Researcher: The target is core protein p15 from Gammaretrovirus: MGQTITTPLSLTLDHWSEVRARAHNQGVEVRKKKWITLCEAEWVMMNVGWPREGTFSLDNISQVEKKIFAPGPYGHPDQVPYITTWRSLATDPPSWVRPFLPPPKPPTSLPQPHSPQP

The starting minibinder is: DKKILKQLKYGLIYIRTTYNYLIKHVDDKELISKFADLLRRQKKIVKRVKKYLGKSKKYRKKNYKEYQALVKEFFSLMEEVLALQKEAMAQ

A model of the two together, with the target as the first chain:
Amino acid sequence: MGQTITTPLSLTLDHWSEVRARAHNQGVEVRKKKWITLCEAEWVMMNVGWPREGTFSLDNISQVEKKIFAPGPYGHPDQVPYITTWRSLATDPPSWVRPFLPPPKPPTSLPQPHSPQP
Amino acid sequence: DKKILKQLKYGLIYIRTTYNYLIKHVDDKELISKFADLLRRQKKIVKRVKKYLGKSKKYRKKNYKEYQALVKEFFSLMEEVLALQKEAMAQ
């Protein structure tokens, strides 16, 4: 656990059934093992600033999305269910996510949750 | 071929999810209208690619260039989607 330290990743794992339900409501499916591997390794290795502990930063999420939707052989379509679920948690946060969102910054009407990204 | 259908499906889900969020939570009609246009364009691409893939092998070989253009159009559209969302977030 990290009974004393909560990270975005550990938080999603502690609420895994709700994460899966949210993915299902978007029409996709996520698996816990791959959720962990993407967060701790694959997205870190994309070298876009994704932290190993996960994040609810829309900037970091957007950078990963850019890599996932890259054209041709460089894209990672199998990862779309996972990044869209991370984004959903950040933009429409459940109560257990809300305290861990980054501080808000003034938006000009972006699709953001109640706590905009810096 | 199966990879492209998955890419198209997930592209459509991504745009629709963004659009649904915007109409519920954002008061920027121009941004909403732009995403509605992107969603309509993606639906057309999906329909055309599915139609192509449902044709015979002979037809698909003959019309492969048209299919390649649709795939290029899809990736260009997704670049537009991501750029628009990033641009809006940078404000």

Modeller: Every structure and outcome here is a computed prediction, and none comes from an experiment.

Researcher: Should I expect I13Y/L31W to boost binding?

Modeller: No, expect a steep decline. The binder's I13, in helix 1, only grazes target Q26, G27 and V28, while L31 in helix 2 has no steady partner. With both enlarged, the mutant cannot be placed reliably on the target. The rings may crowd the interface or disturb the binder's fold. The starting design remains the template.

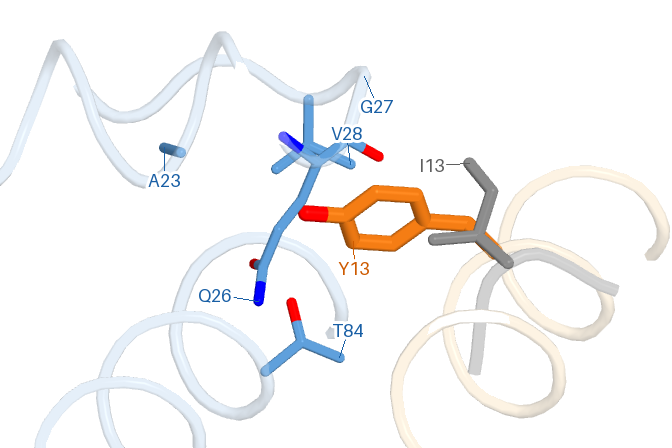
I13Y laid onto the earlier design's pose near Q26, G27 and V28, with the old side chain gray, the new one orange and target residues blue. Each close-up shows one of several predicted models, with close polar atoms joined by dashes; the text counts only contacts that most of the models share.

Researcher: Does V26L/M89Y make this a weaker binder?

Modeller: No, predicted binding is about unchanged. Binder position 26, in a loop, makes no lasting target contact either way. In helix 3, M89 rests against target L58, and tyrosine also reaches R87 and T91 as the pose shifts. The wider contact brings no net gain, so neither change is kept.

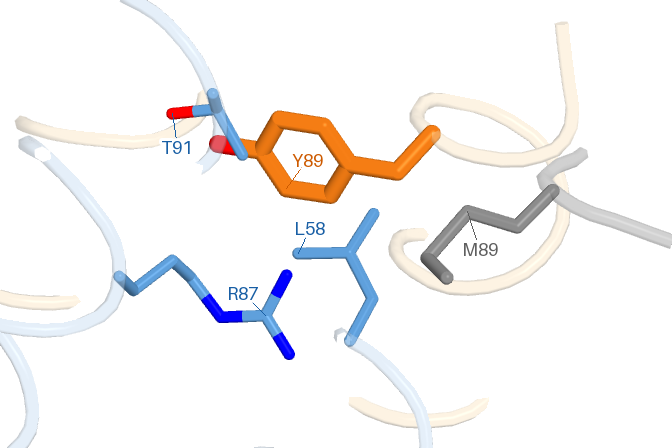
M89Y with target L58, R87 and T91, the old binder laid onto the new pose.

Researcher: Up, down or flat: binding after T17V/K86Y?

Modeller: Up, in the prediction. In helix 1, valine settles against target Q26, which threonine only brushed. In helix 3, tyrosine replaces a lysine close to the target's similarly positive K66 and lies against S62. The binder's L82 also gains contact with K66. Closer packing and less repulsion could both contribute. This mutant becomes the template.

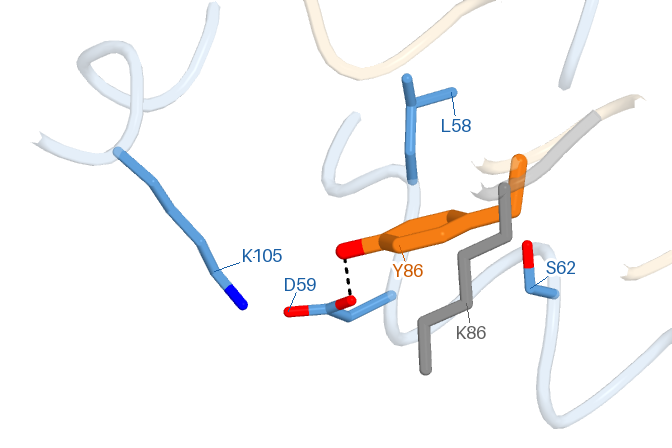
K86Y with target L58, D59, S62 and K105, the old binder laid onto the new pose.

Researcher: I'm tempted to drop Q7E from the panel. Would that mean missing a better binder?

Modeller: No, drop it; predicted binding falls sharply. The binder's Q7, in helix 1, lies against target P77, and with glutamate no convincing complex emerges. The two side chains are similar in size, so the negative charge or the lost amide donor is the likely problem.

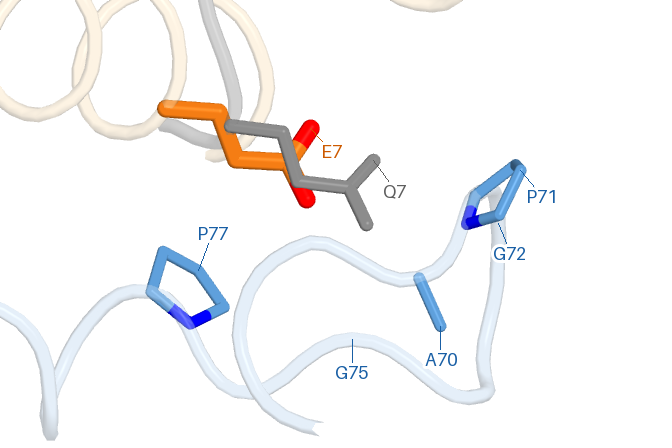
Q7E with target P71, G72, G75 and P77.

Researcher: Should I expect L82E to boost binding?

Modeller: No, a large decline is likely. The binder's L82, in helix 3, nestles against target E65, K66 and F69, whereas the mutant has no dependable pose. Glutamate might pair with K66, but covering a charge beside an aromatic ring and another acid probably costs more. Leucine stays.

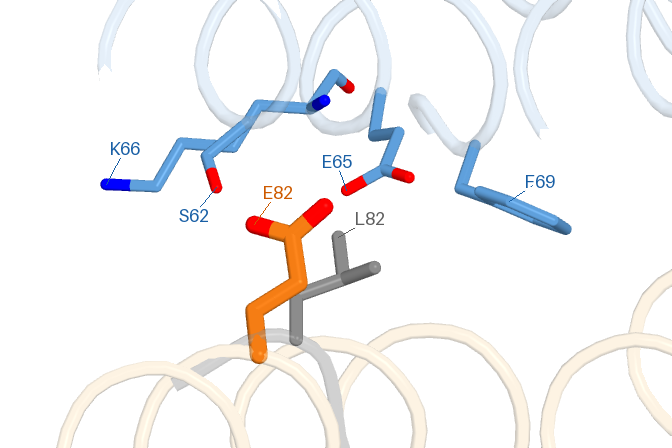
L82E with target E65, K66 and F69.

Researcher: Does Q85Y weaken binding?

Modeller: No, it is predicted to strengthen it. Both side chains at this helix 3 position touch target R87, and the differences lie elsewhere. The binder's Y14 now contacts R87, its T18 hydrogen-bonds to R87, and its Y86 bonds to target E65, though L82 loses target F69. The benefit may come from these rearranged neighbours. Q85Y joins the template.

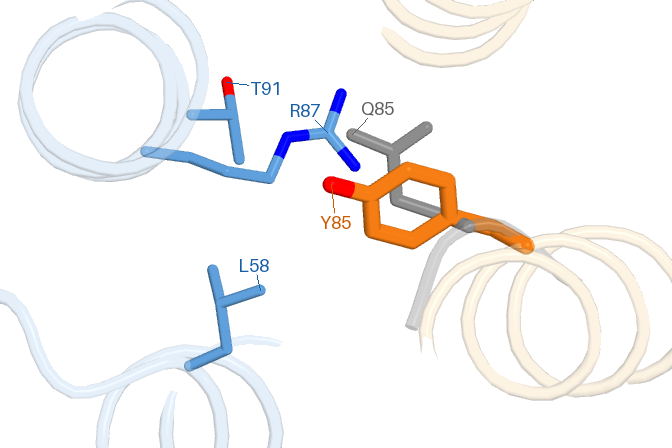
Q85Y with target L58, R87 and T91.

Researcher: Is binding up, down or flat after H25Y/Y86R?

Modeller: Far down, as modelled. At the end of binder helix 1, tyrosine forms a hydrogen bond to target D92, which histidine hardly reached. But arginine at 86 gives up the ring's contacts with target S62 and E65, including the hydrogen bond, and returns positive charge near K66. That is the likelier cause, though the pair hides each change's effect. Neither is kept.

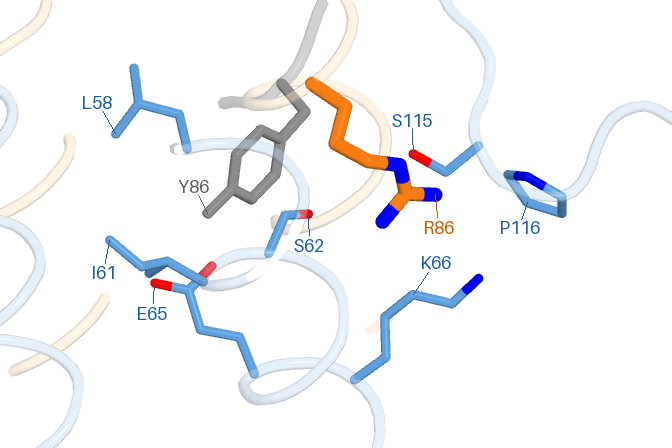
Y86R with target S62, E65 and K66.

Researcher: Would I miss a better binder by dropping Y85A?

Modeller: Yes, keep it; it is predicted to bind much better. Alanine scarcely reaches target R87, where tyrosine made full contact. Yet the binder's L82 regains target F69, and its Y86 moves from target E65 to touch and hydrogen-bond with D59. The ring at 85 was evidently dispensable, and removing it may let helix 3 seat better. This is the new template.

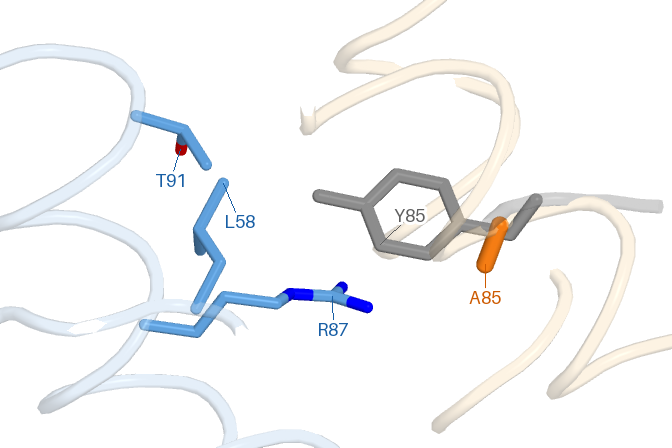
Y85A with target L58, R87 and T91.

Researcher: Should I expect a boost from Y86I?

Modeller: No, expect a large drop. The binder's Y86 now spans target L58, D59 and S62 and hydrogen-bonds to D59 and K105. Isoleucine keeps only S62, and farther along helix 3, F75 loses target F69 and A70. Hydrophobicity alone seems insufficient without tyrosine's reach and hydroxyl, so tyrosine stays.

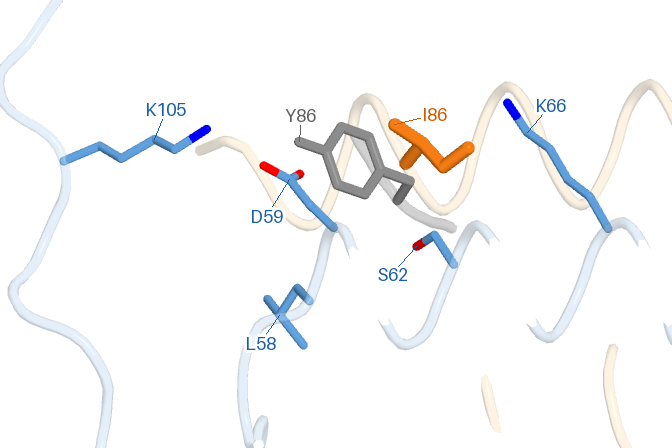
Y86I with target L58, D59, S62 and K105.

Researcher: Does V17S/M89R make the binder weaker?

Modeller: Yes, much weaker in the prediction. Serine trades valine's packing against target Q26 for a hydrogen bond. Arginine at 89 bonds to target S62, but leaves T91 and puts its charge near R87, which methionine touched without repulsion. The binder's T18 and Y21 also lose their bonds to target R87 and the T91 backbone. Either change could be responsible, and the template stands.

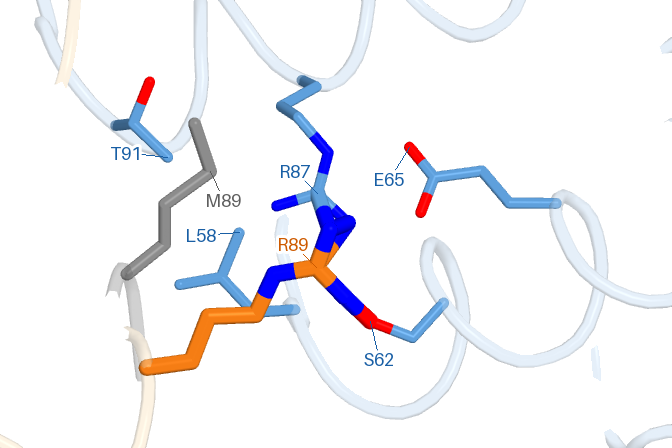
M89R with target L58, S62, R87 and T91.

Researcher: Up, down or flat for Y10I?

Modeller: Predicted to go down. In helix 1, Y10 covers target P77, V80 and P81, while the shorter isoleucine misses P81. The binder's K3 also loses its backbone hydrogen bonds to target P73 and G75. A broad ring probably suits this proline-rich surface better, so Y10 is retained.

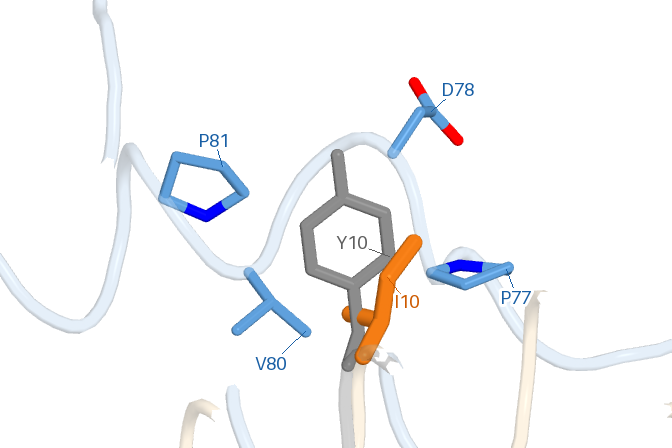
Y10I with target P77, V80 and P81.

Researcher: If I drop A85G, do I miss a better binder?

Modeller: No, it should bind about the same. Glycine loses only alanine's faint touch on target R87, which suggests that binder position 85 needs little direct contact. Alanine, generally the better helix former, stays in the template.

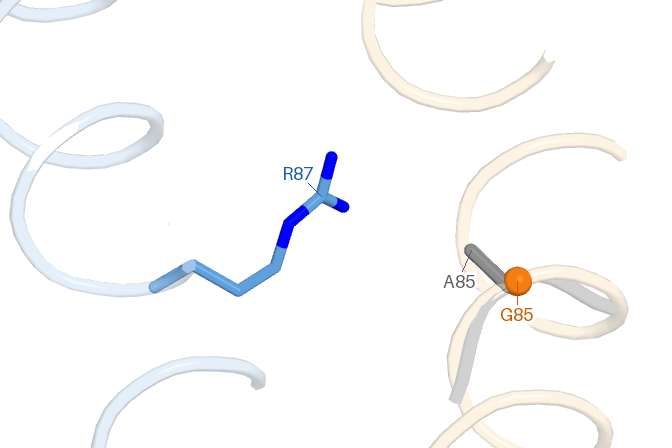
A85G with target R87.

Researcher: Is Y14W likely to boost binding?

Modeller: No, expect a steep decline. In helix 1, Y14 sits against target E65, F69, T84 and R87, hydrogen-bonding to both E65 and R87. Tryptophan keeps the first three partners but loses R87, and the binder's T18 and Y21 lose their bonds to target R87 and T91. Tyrosine's hydroxyl can donate and accept at once, whereas the indole NH only donates, which may explain the loss. Y14 stays.

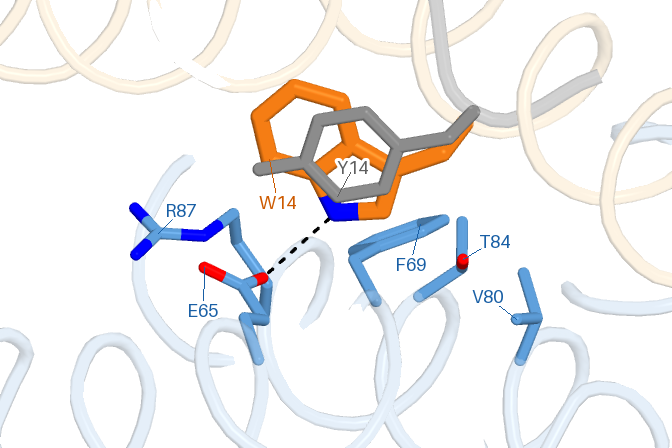
Y14W with target E65, F69, T84 and R87.

Researcher: Does T18I make a weaker binder?

Modeller: Yes, it is computed to be far weaker. Isoleucine, one turn along helix 1 from Y14, still touches target R87 but lacks threonine's hydroxyl to bond with it. The binder's Y14 also loses R87, and Y21 loses its bond to the target's T91 backbone. These polar contacts appear to support one another, so threonine is kept.

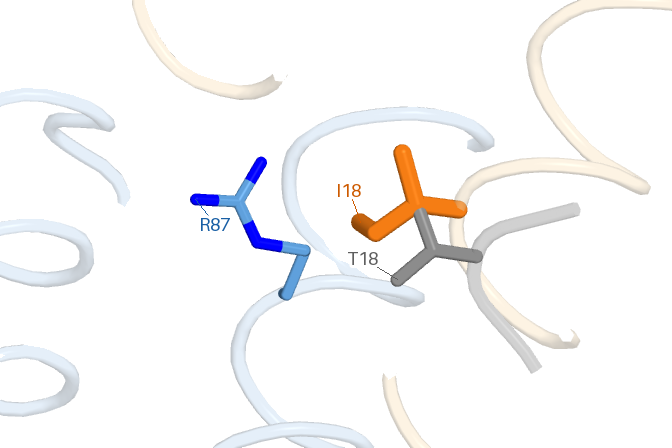
T18I with target R87.

Researcher: Up, down or flat after G11A/M78Y?

Modeller: Sharply down, by prediction. Both binder positions face target F69: G11 just skims it from helix 1, and M78 presses against it from helix 3. Enlarging both leaves no trustworthy bound arrangement. The space around F69 may be too tight, though I can't single out either change. Both are discarded.

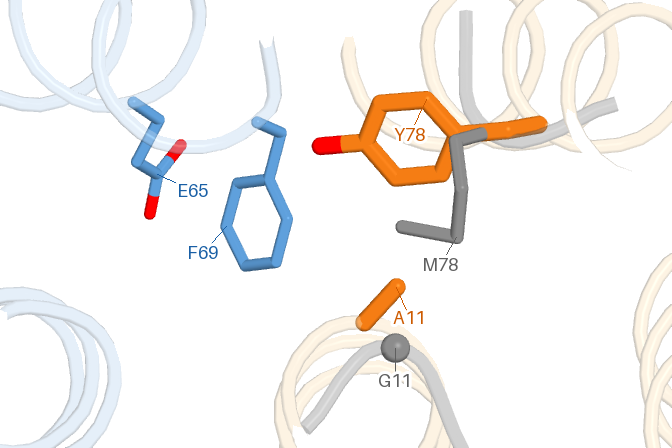
M78Y and G11A with target E65 and F69.

Researcher: I'm tempted to drop K3H. Would I miss a better binder?

Modeller: No, expected binding is about the same. At the start of helix 1, K3 touches target P73 and G75 and hydrogen-bonds to their backbones. Histidine instead bonds to the G72 backbone and leans on P77. This target loop seems to accept either donor, and the template keeps lysine.

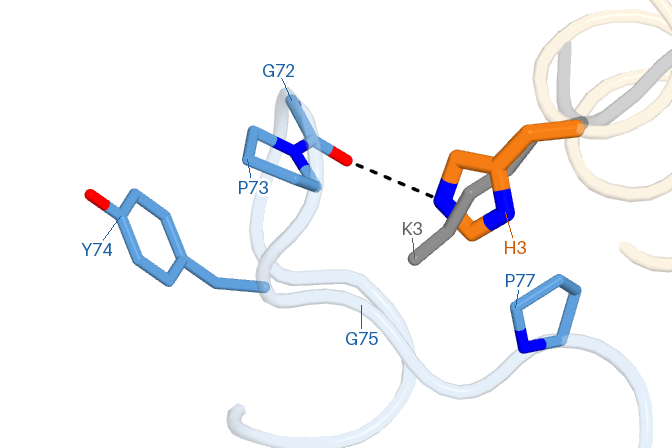
K3H with target G72, P73, G75 and P77.

Researcher: Should I expect Y10L/Y14R to boost binding?

Modeller: No, expect a severe decline, with no credible pose. Helix 1 loses both the ring covering target P77, V80 and P81 and the ring bridging E65 and R87. Arginine could complement E65, but might also repel R87. Replacing either tyrosine alone already hurt in the predictions, so both may contribute here. They stay.

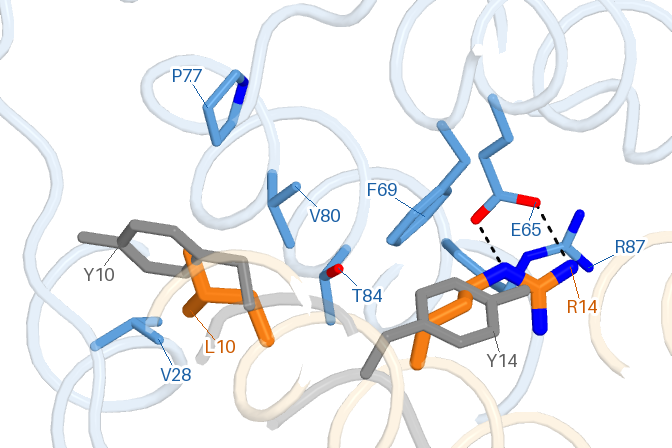
Y14R and Y10L with target E65, F69, P77, V80 and R87.

Researcher: Does L31I weaken the binder?

Modeller: No, modelled binding is essentially unchanged. Neither side chain in helix 2 makes steady contact with the target. The binder's K3 and F75 lose their packing against target G75 and F69, respectively, without evident cost. A conservative change away from the interface seems tolerated, and the template keeps leucine.

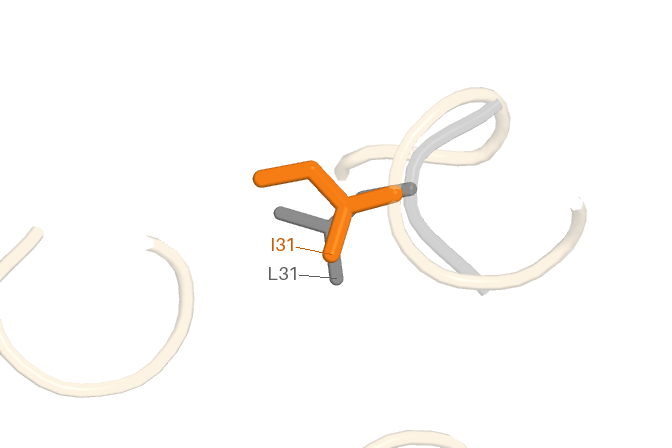
L31I, with no target residue close enough to be drawn.

Researcher: Up, down or flat: binding after K3P/Y86N?

Modeller: Predicted to be far down. Proline has no donor for the target's P73 and G75 backbones and loses touch with the target. Asparagine bonds to target S62 but gives up tyrosine's L58, D59 and K105 contacts. The pose shifts, separating the binder's Y14 from target R87 and breaking Y21's bond to T91. Both changes could matter, and neither is kept.

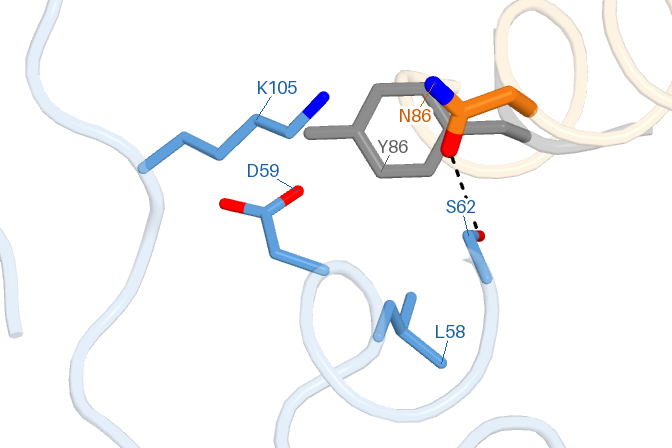
Y86N with target L58, D59, S62 and K105.

Researcher: Which design comes out best overall?

Modeller: The template carrying T17V/Q85A/K86Y. It is predicted to bind far better than the starting design, with a confidently modelled interface: DKKILKQLKYGLIYIRVTYNYLIKHVDDKELISKFADLLRRQKKIVKRVKKYLGKSKKYRKKNYKEYQALVKEFFSLMEEVLALAYEAMAQ

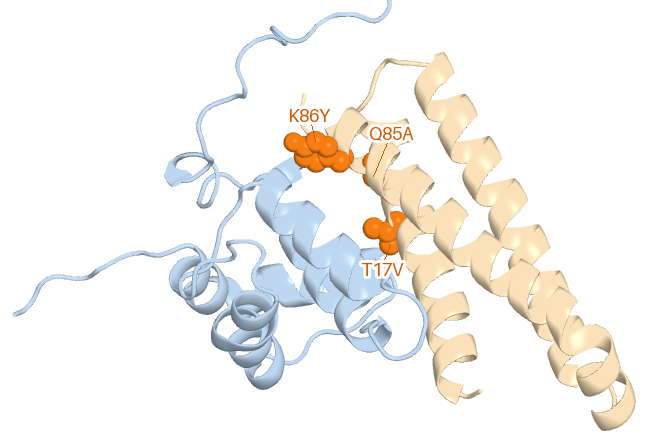
The whole final complex, with the target pale blue, the binder pale orange and the side chains that differ from the start as orange spheres.

Researcher: What does this target want from a binder?

Modeller: The predictions favor two helices combining nonpolar packing with well-placed hydroxyls. On binder helix 1, they favor Y10 over the target's proline-rich patch, Y14 bridging target E65 and R87, and T18 bonding to R87. The binder's V17 and Y21 meet target Q26 and T91, while Q7 and a donor at position 3 engage the target loop around G72.

On binder helix 3, they favor nonpolar F75, M78 and L82 around target F69, a small residue at 85, and tyrosine at 86 reaching target D59 and K105.

They disfavor acids at binder positions 7 and 82, and the replacements tried for Y10, Y14, T18 and Y86. Paired changes also suggest avoiding positive charge near target K66 or R87 and extra bulk around F69. An added contact or hydrogen bond is not enough by itself, since several mutants gain one while losing predicted binding.